# Editing a minibinder against excinuclease ABC subunit A

The target was excinuclease ABC subunit A from Ideonella, possibly a single domain of it.

Target sequence: MKSTKHSLIAVALMALSVAAAAKNVPTYVPWDSVVSDLKQEGTLQGIELRFGSASAQGLTIKSSTTLQHKEIPFPEPTRQAPSDEALCQKALKQVLIRAVEQARREGANAVVGVVSQVAQHRLDSPANAQCRSGLSGAVAGVSIQFAVLP

Starting binder: GEEEEEEEKEEEVEEVKKEMEKEAEKRLKELLEIKKEKEEGEITEEEAEEKIFKVMKRIILSFDKKIDEFEGEFLEELFDFMDKLLYLILIAIA

All structures and binding outcomes here came from prediction, and none was measured.

## Round 1: histidine in place of Phe53, valine in place of Glu73

These edits rendered the binder about as potent in predicted binding as the starting design, which remained the parent. In the binder's second helix, Phe53 had rested against target loop residues Glu76 and Pro77, whereas histidine only grazed target Phe74 and Thr78. Position 73, in the third helix, stayed at the fringe near target Ala119.

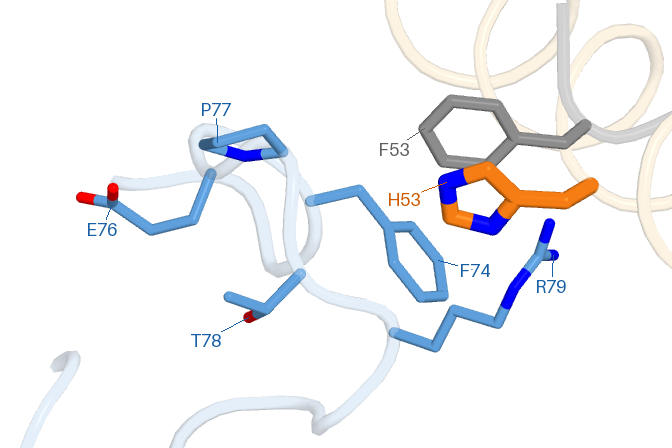
Histidine in place of Phe53 near target Phe74, Glu76 and Pro77, with the old side chain gray, the new one orange and target residues blue. Only one of the repeated predictions is pictured each time, with dashes for its possible hydrogen bonds; only those that persist from model to model count as bonds in the text.

## Round 2: arginine in place of Lys57, tyrosine in place of Leu88

As a result of these edits, predicted affinity rose greatly, and the variant became the parent. Lys57 had only brushed target Glu76. In a shifted pose, arginine hydrogen-bonded to the backbone of target Phe74 and Pro75 and lay against Phe74, Glu76 and Pro77. Its broad guanidinium group plausibly suited the loop's exposed carbonyls. Position 88 made no steady target contact in either form, though its contribution was not isolated.

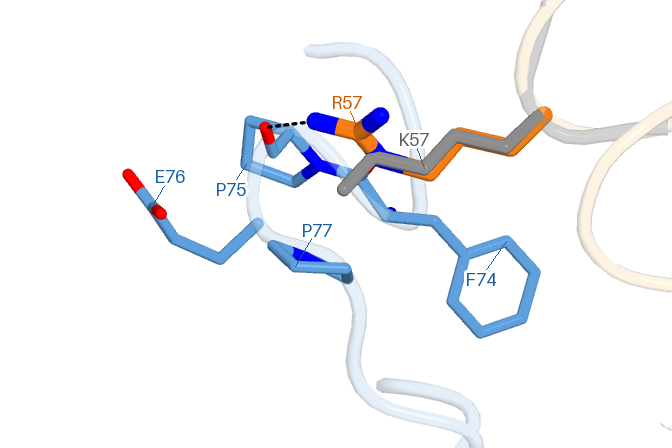
Arginine in place of Lys57 beside target Phe74 to Pro77, with the old binder laid onto the new pose.

## Round 3: lysine in place of Glu46, asparagine in place of Leu85

The predicted binding outcome, relative to the parent, was a loss. Neither position touched the target steadily before or after, so their contacts did not explain it. The pose moved, and the salt bridge from binder Glu50 to target Arg79 disappeared.

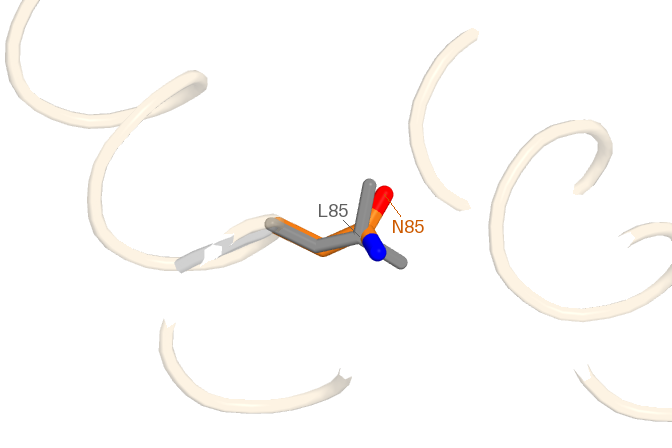
Asparagine in place of Leu85, with the old binder laid onto the new pose and no target residue close enough to draw.

## Round 4: phenylalanine in place of Leu28, alanine in place of Leu85

Predicted affinity was compromised by this pair. Again neither position held the target, although binder Phe53 lost contact with target Pro77. Leu85 may have supported the binder's own fold, but the cause remained uncertain.

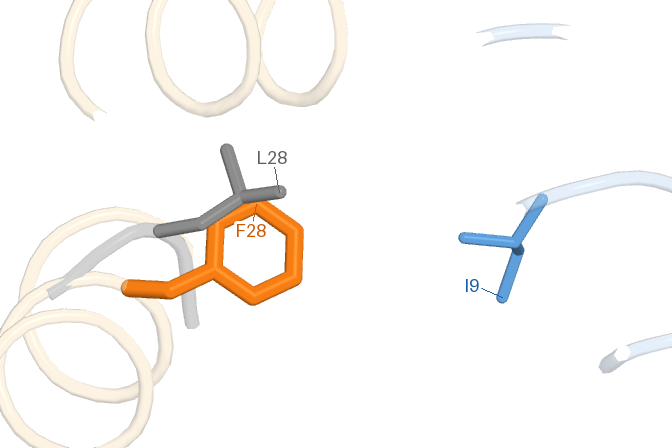
Phenylalanine in place of Leu28, near target Ile9.

## Round 5: asparagine in place of Glu46, isoleucine in place of Leu75

Against the parent, these edits were predicted to leave a much poorer binder. Leu75 had leaned on target strand residue Gln68, while isoleucine only skimmed Gln68 and Lys70. Branching nearer the backbone may have spoiled the fit. Position 46 stayed clear of the target.

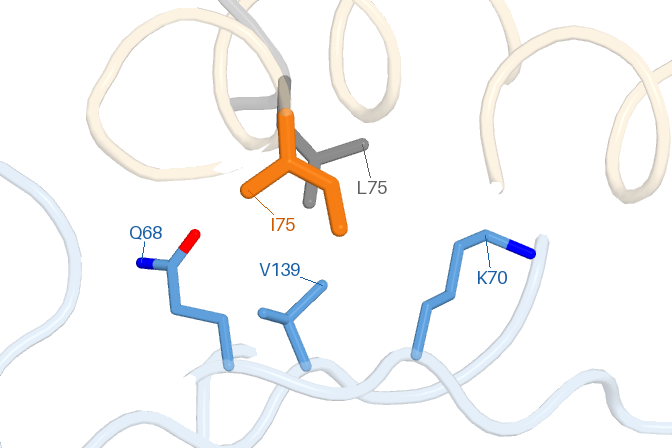
Isoleucine in place of Leu75, near target Gln68, Lys70 and Val139.

## Round 6: glutamine in place of Glu50, glutamine in place of Asp64

This variant was judged strongly destabilizing for predicted binding, and no reliable complex emerged. Glu50 had formed a salt bridge with target Arg79, and Asp64 with target Lys70. Neutral glutamines could preserve neither charge pair, a likely cost.

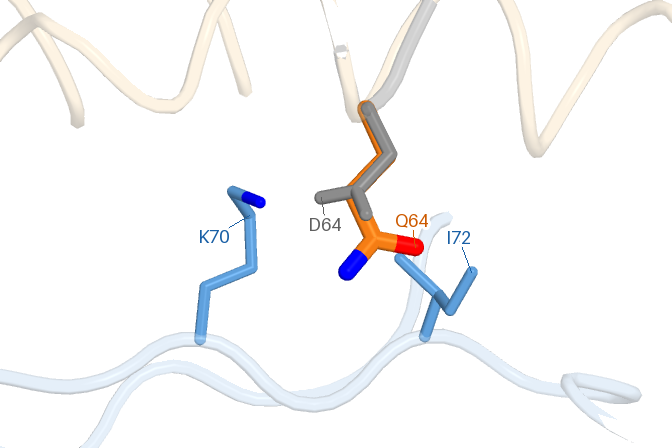
Glutamine in place of Asp64 near target Lys70 and Ile72, laid onto the parent's pose.

## Round 7: asparagine in place of Asp64, asparagine in place of Asp80

These edits rendered the binder less potent in predicted binding. Asn64 still touched target Lys70 and Ile72, but exchanged the salt bridge for a hydrogen bond to the backbone of target Ser136. Asn80 kept the hydrogen bond to target Asn24. Together with round 6, this suggested that the charge at 64 mattered.

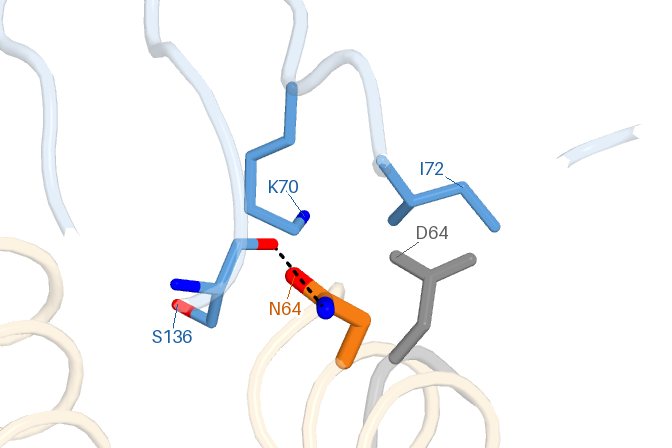
Asparagine in place of Asp64, near target Lys70, Ile72 and Ser136.

## Round 8: aspartate in place of Leu75, alanine in place of Glu76

As a result of these edits, predicted affinity fell sharply, and the binder's placement became uncertain. Binder Glu76 had hydrogen-bonded to target Asn24 and His121, which alanine's methyl group could not do. Aspartate also put a short, charged side chain where leucine had met target Gln68.

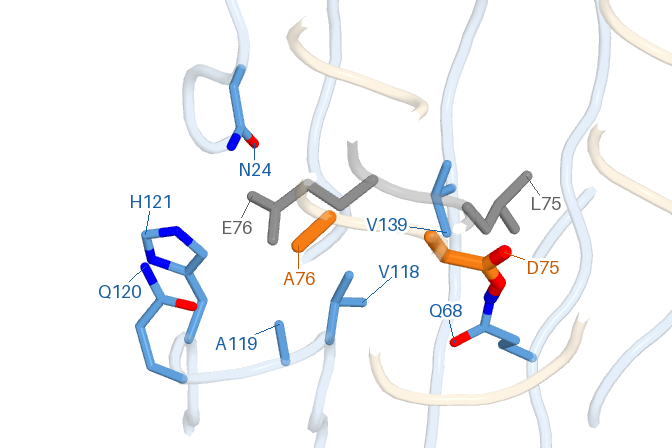
Aspartate in place of Leu75 and alanine in place of Glu76, near target Asn24, Gln68 and His121.

## Round 9: alanine in place of Phe53, isoleucine in place of Leu85

The predicted binding outcome was a large loss. Phe53 had covered target Phe74, Pro77, Thr78 and Arg79, while alanine made no lasting contact. Binder Glu50 and Arg57 also lost contacts with that loop, and position 85 remained outside the interface. Since histidine had been tolerated earlier, a ring at 53 may have been useful.

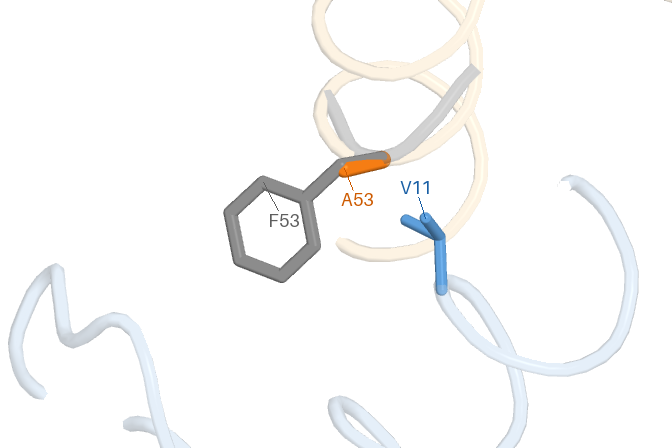
Alanine in place of Phe53 near target Val11, with the old binder laid onto the new pose.

## Round 10: asparagine in place of Asp83, leucine in place of Lys84

Predicted affinity was greatly improved, and this variant became the parent. Lys84 had made no steady contact, but in a shifted pose leucine met target Val18 and Ala22, a nonpolar helical patch suited to it. Asn83 retained contact with target Gly134 and Leu135 and hydrogen bonds to Ser136, while losing a bond to the Leu135 backbone. A neutral amide may have been easier to bury than a carboxylate, but the edits were not separated.

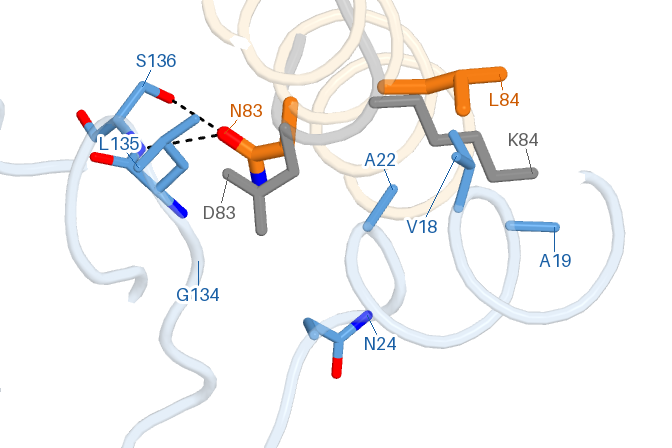
Asparagine in place of Asp83 and leucine in place of Lys84, near target Val18, Ala22 and Gly134 to Ser136.

## Round 11: serine in place of Glu71, glutamate in place of Tyr87

Against the new parent, these edits were predicted to leave a poorer binder. Tyr87 had lain against target Val18, Ala21 and Leu135. Glutamate only brushed the latter two, probably a poor match for that hydrophobic surface. In the binder's loop, the shorter Ser71 loosened contact with target Gln68.

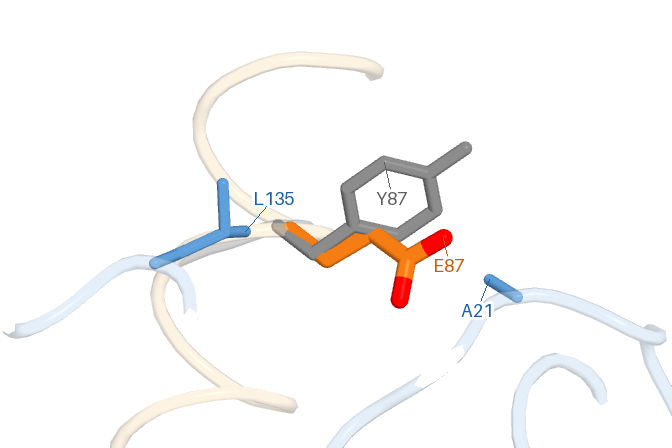
Glutamate in place of Tyr87 near target Ala21 and Leu135, with the old binder laid onto the new pose.

## Round 12: lysine in place of Glu71, aspartate in place of Asn83

This variant proved strongly destabilizing for predicted binding. Lys71 gave up contact with target Gln68. Asp83 reproduced asparagine's contacts, so these offered no explanation, but the pose shifted and binder Leu84 left target Ala22.

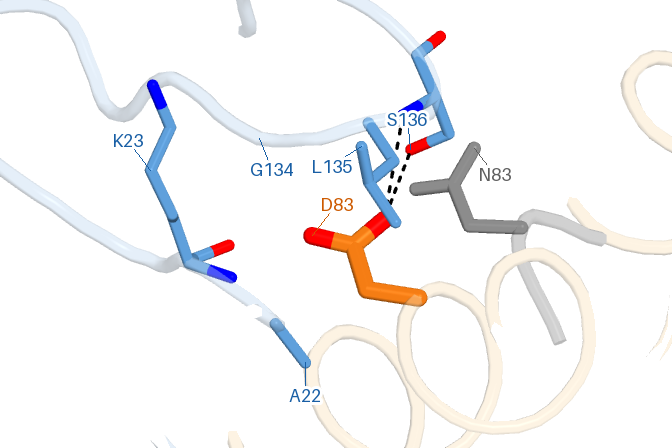
Aspartate in place of Asn83, near target Ala22 and Gly134 to Ser136.

## Round 13: methionine in place of Leu61, arginine in place of Phe79

These edits rendered the binder far less potent in predicted binding. Phe79 had nestled among target Asn24, Lys70, Ser133, Gly134, Gly137 and Val139, where the glycines presumably left room for a flat ring. Arginine kept only Val139 and added a hydrogen bond to target Gln68. Met61 touched target Ile72, whereas leucine had touched Phe74.

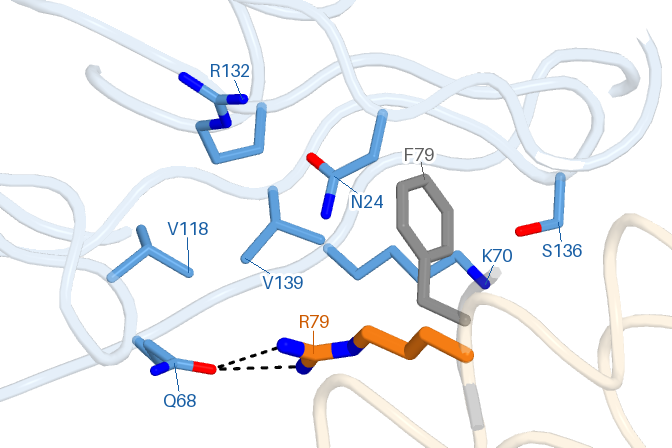
Arginine in place of Phe79, near target Gln68, Lys70 and Val139.

## Round 14: glutamate in place of Asp68, aspartate in place of Asn83

As a result of these edits, much predicted affinity was lost. Binder position 68 had no steady contact either way. Asp83 kept its hydrogen bonds to target Ser136, yet, as in round 12, binder Leu84 left target Ala22 and binder Asp80 lost its bond to the target Asn24 backbone. The repetition suggested that charge at 83 unsettled its neighbours.

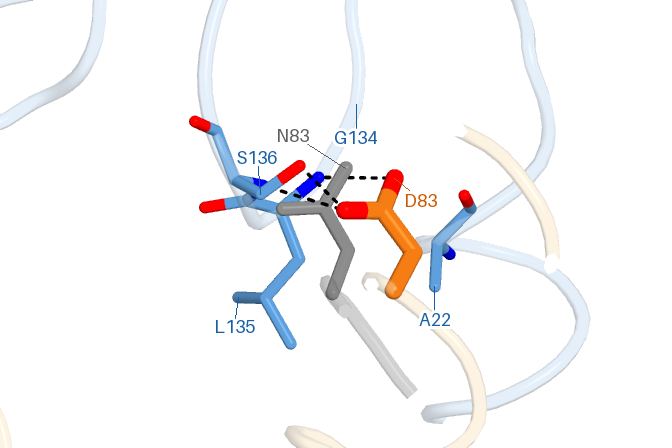
Aspartate in place of Asn83, beside target Ala22, Leu135 and Ser136.

## Round 15: tryptophan in place of Ile67, tyrosine in place of Leu86

The predicted binding outcome was a large loss. Trp67 kept isoleucine's contact with target Lys70 and also reached Ser136 and Val139. Position 86 went from grazing target Leu135 and Ser136 to grazing Ala19. The added bulk may have displaced the binder, whose Phe70 and Glu71 both released target Gln68.

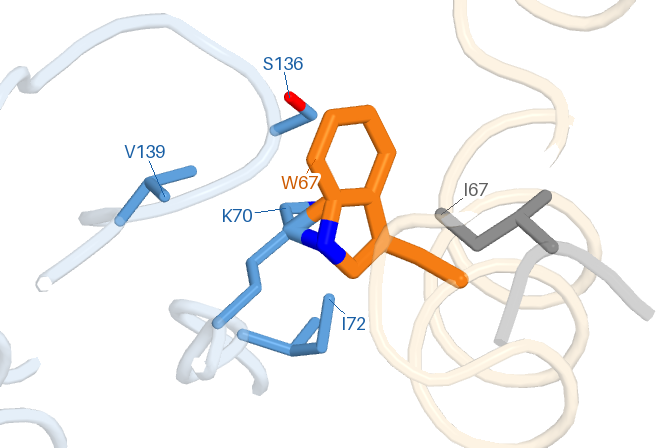
Tryptophan in place of Ile67, near target Lys70, Ser136 and Val139.

## Round 16: valine in place of Phe53, lysine in place of Asn83

Predicted affinity was severely compromised, with no dependable binding arrangement. Valine removed the ring that had met target Pro77. Lysine was probably too long and charged to replace asparagine against target Gly134 to Ser136.

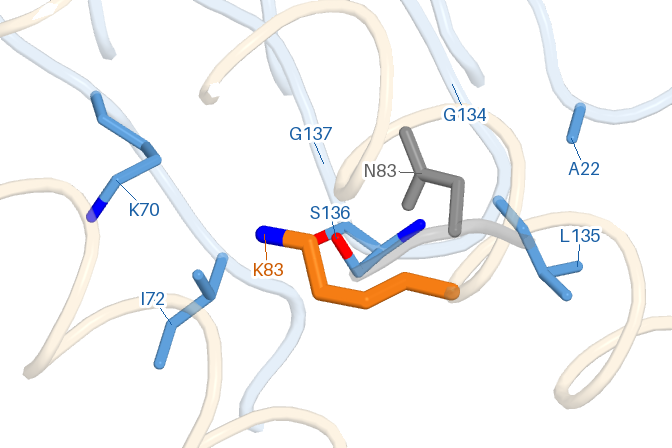
Lysine in place of Asn83 near target Gly134 to Ser136, laid onto the parent's pose.

## Round 17: isoleucine in place of Asn83, glutamine in place of Tyr87

Against the parent, these edits were predicted to leave a much poorer binder, whose position could not be trusted. Isoleucine's side chain could not hydrogen-bond to target Ser136, and glutamine lacked the ring that had covered target Val18, Ala21 and Leu135. Either change could have been responsible.

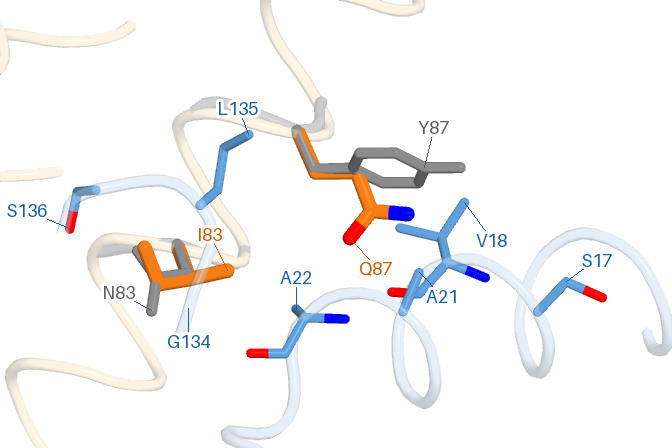
Isoleucine in place of Asn83 and glutamine in place of Tyr87 near target Val18, Leu135 and Ser136, laid onto the parent's pose.

## Round 18: isoleucine in place of Arg57, glutamate in place of Phe79

This variant was strongly destabilizing for predicted binding and yielded no credible complex. Isoleucine shortened the side chain that had reached target Phe74. Glutamate, like arginine in round 13, brought charge to a site that seemed to prefer Phe79's nonpolar ring.

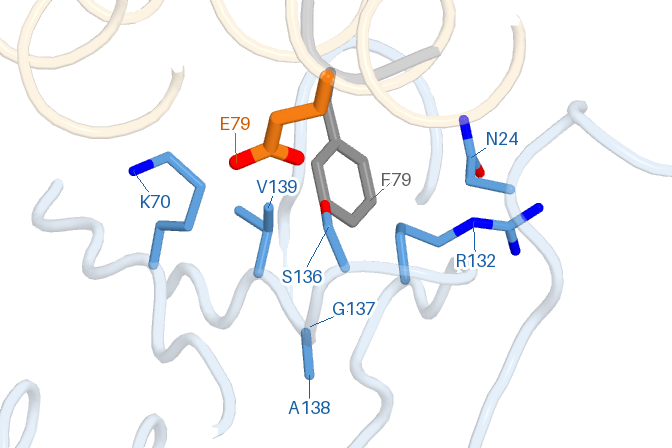
Glutamate in place of Phe79 near target Asn24, Lys70 and Val139, laid onto the parent's pose.

## The resulting design

The round 10 design was best overall, carrying Arg57, Asn83, Leu84 and Tyr88. Its predicted binding far exceeded that of the start, and its interface was modelled with confidence.

Final binder: GEEEEEEEKEEEVEEVKKEMEKEAEKRLKELLEIKKEKEEGEITEEEAEEKIFKVMRRIILSFDKKIDEFEGEFLEELFDFMNLLLYYILIAIA

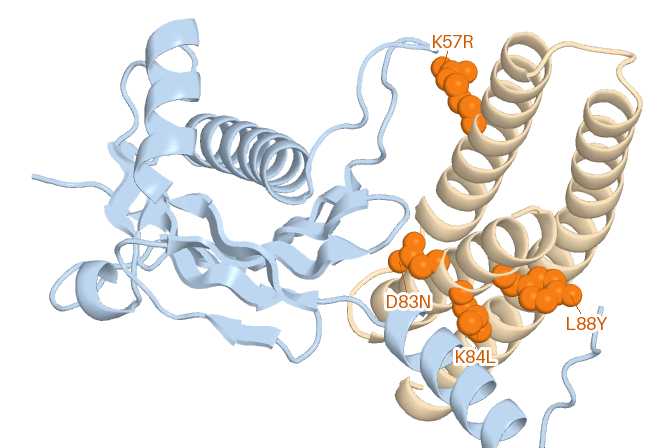
The final complex, with the target pale blue, the binder pale orange and side chains that differ from the start as orange spheres.

## What this target wants from a binder

Because edits came in pairs, individual preferences remained inferences. On the binder's third helix, the predictions favored an aromatic ring at 79 against target Gly134, Gly137 and Val139, and a small neutral amide at 83 bonding to target Ser136. They favored Leu84 and Tyr87 over the nonpolar patch around target Val18, Leu75 against target Gln68, and Glu76 bonding to target Asn24 and His121.

On the second helix, they favored a ring at 53 and arginine at 57 along the target's Phe74 to Pro77 loop, with a carboxylate at 64 facing target Lys70.

They disfavored variants with charge at 79, 83 or 87, small side chains at 53, or added bulk at 67 and 86. Every variant that replaced Leu85 also fared worse, so lying outside the interface did not guarantee that a position was safe to edit.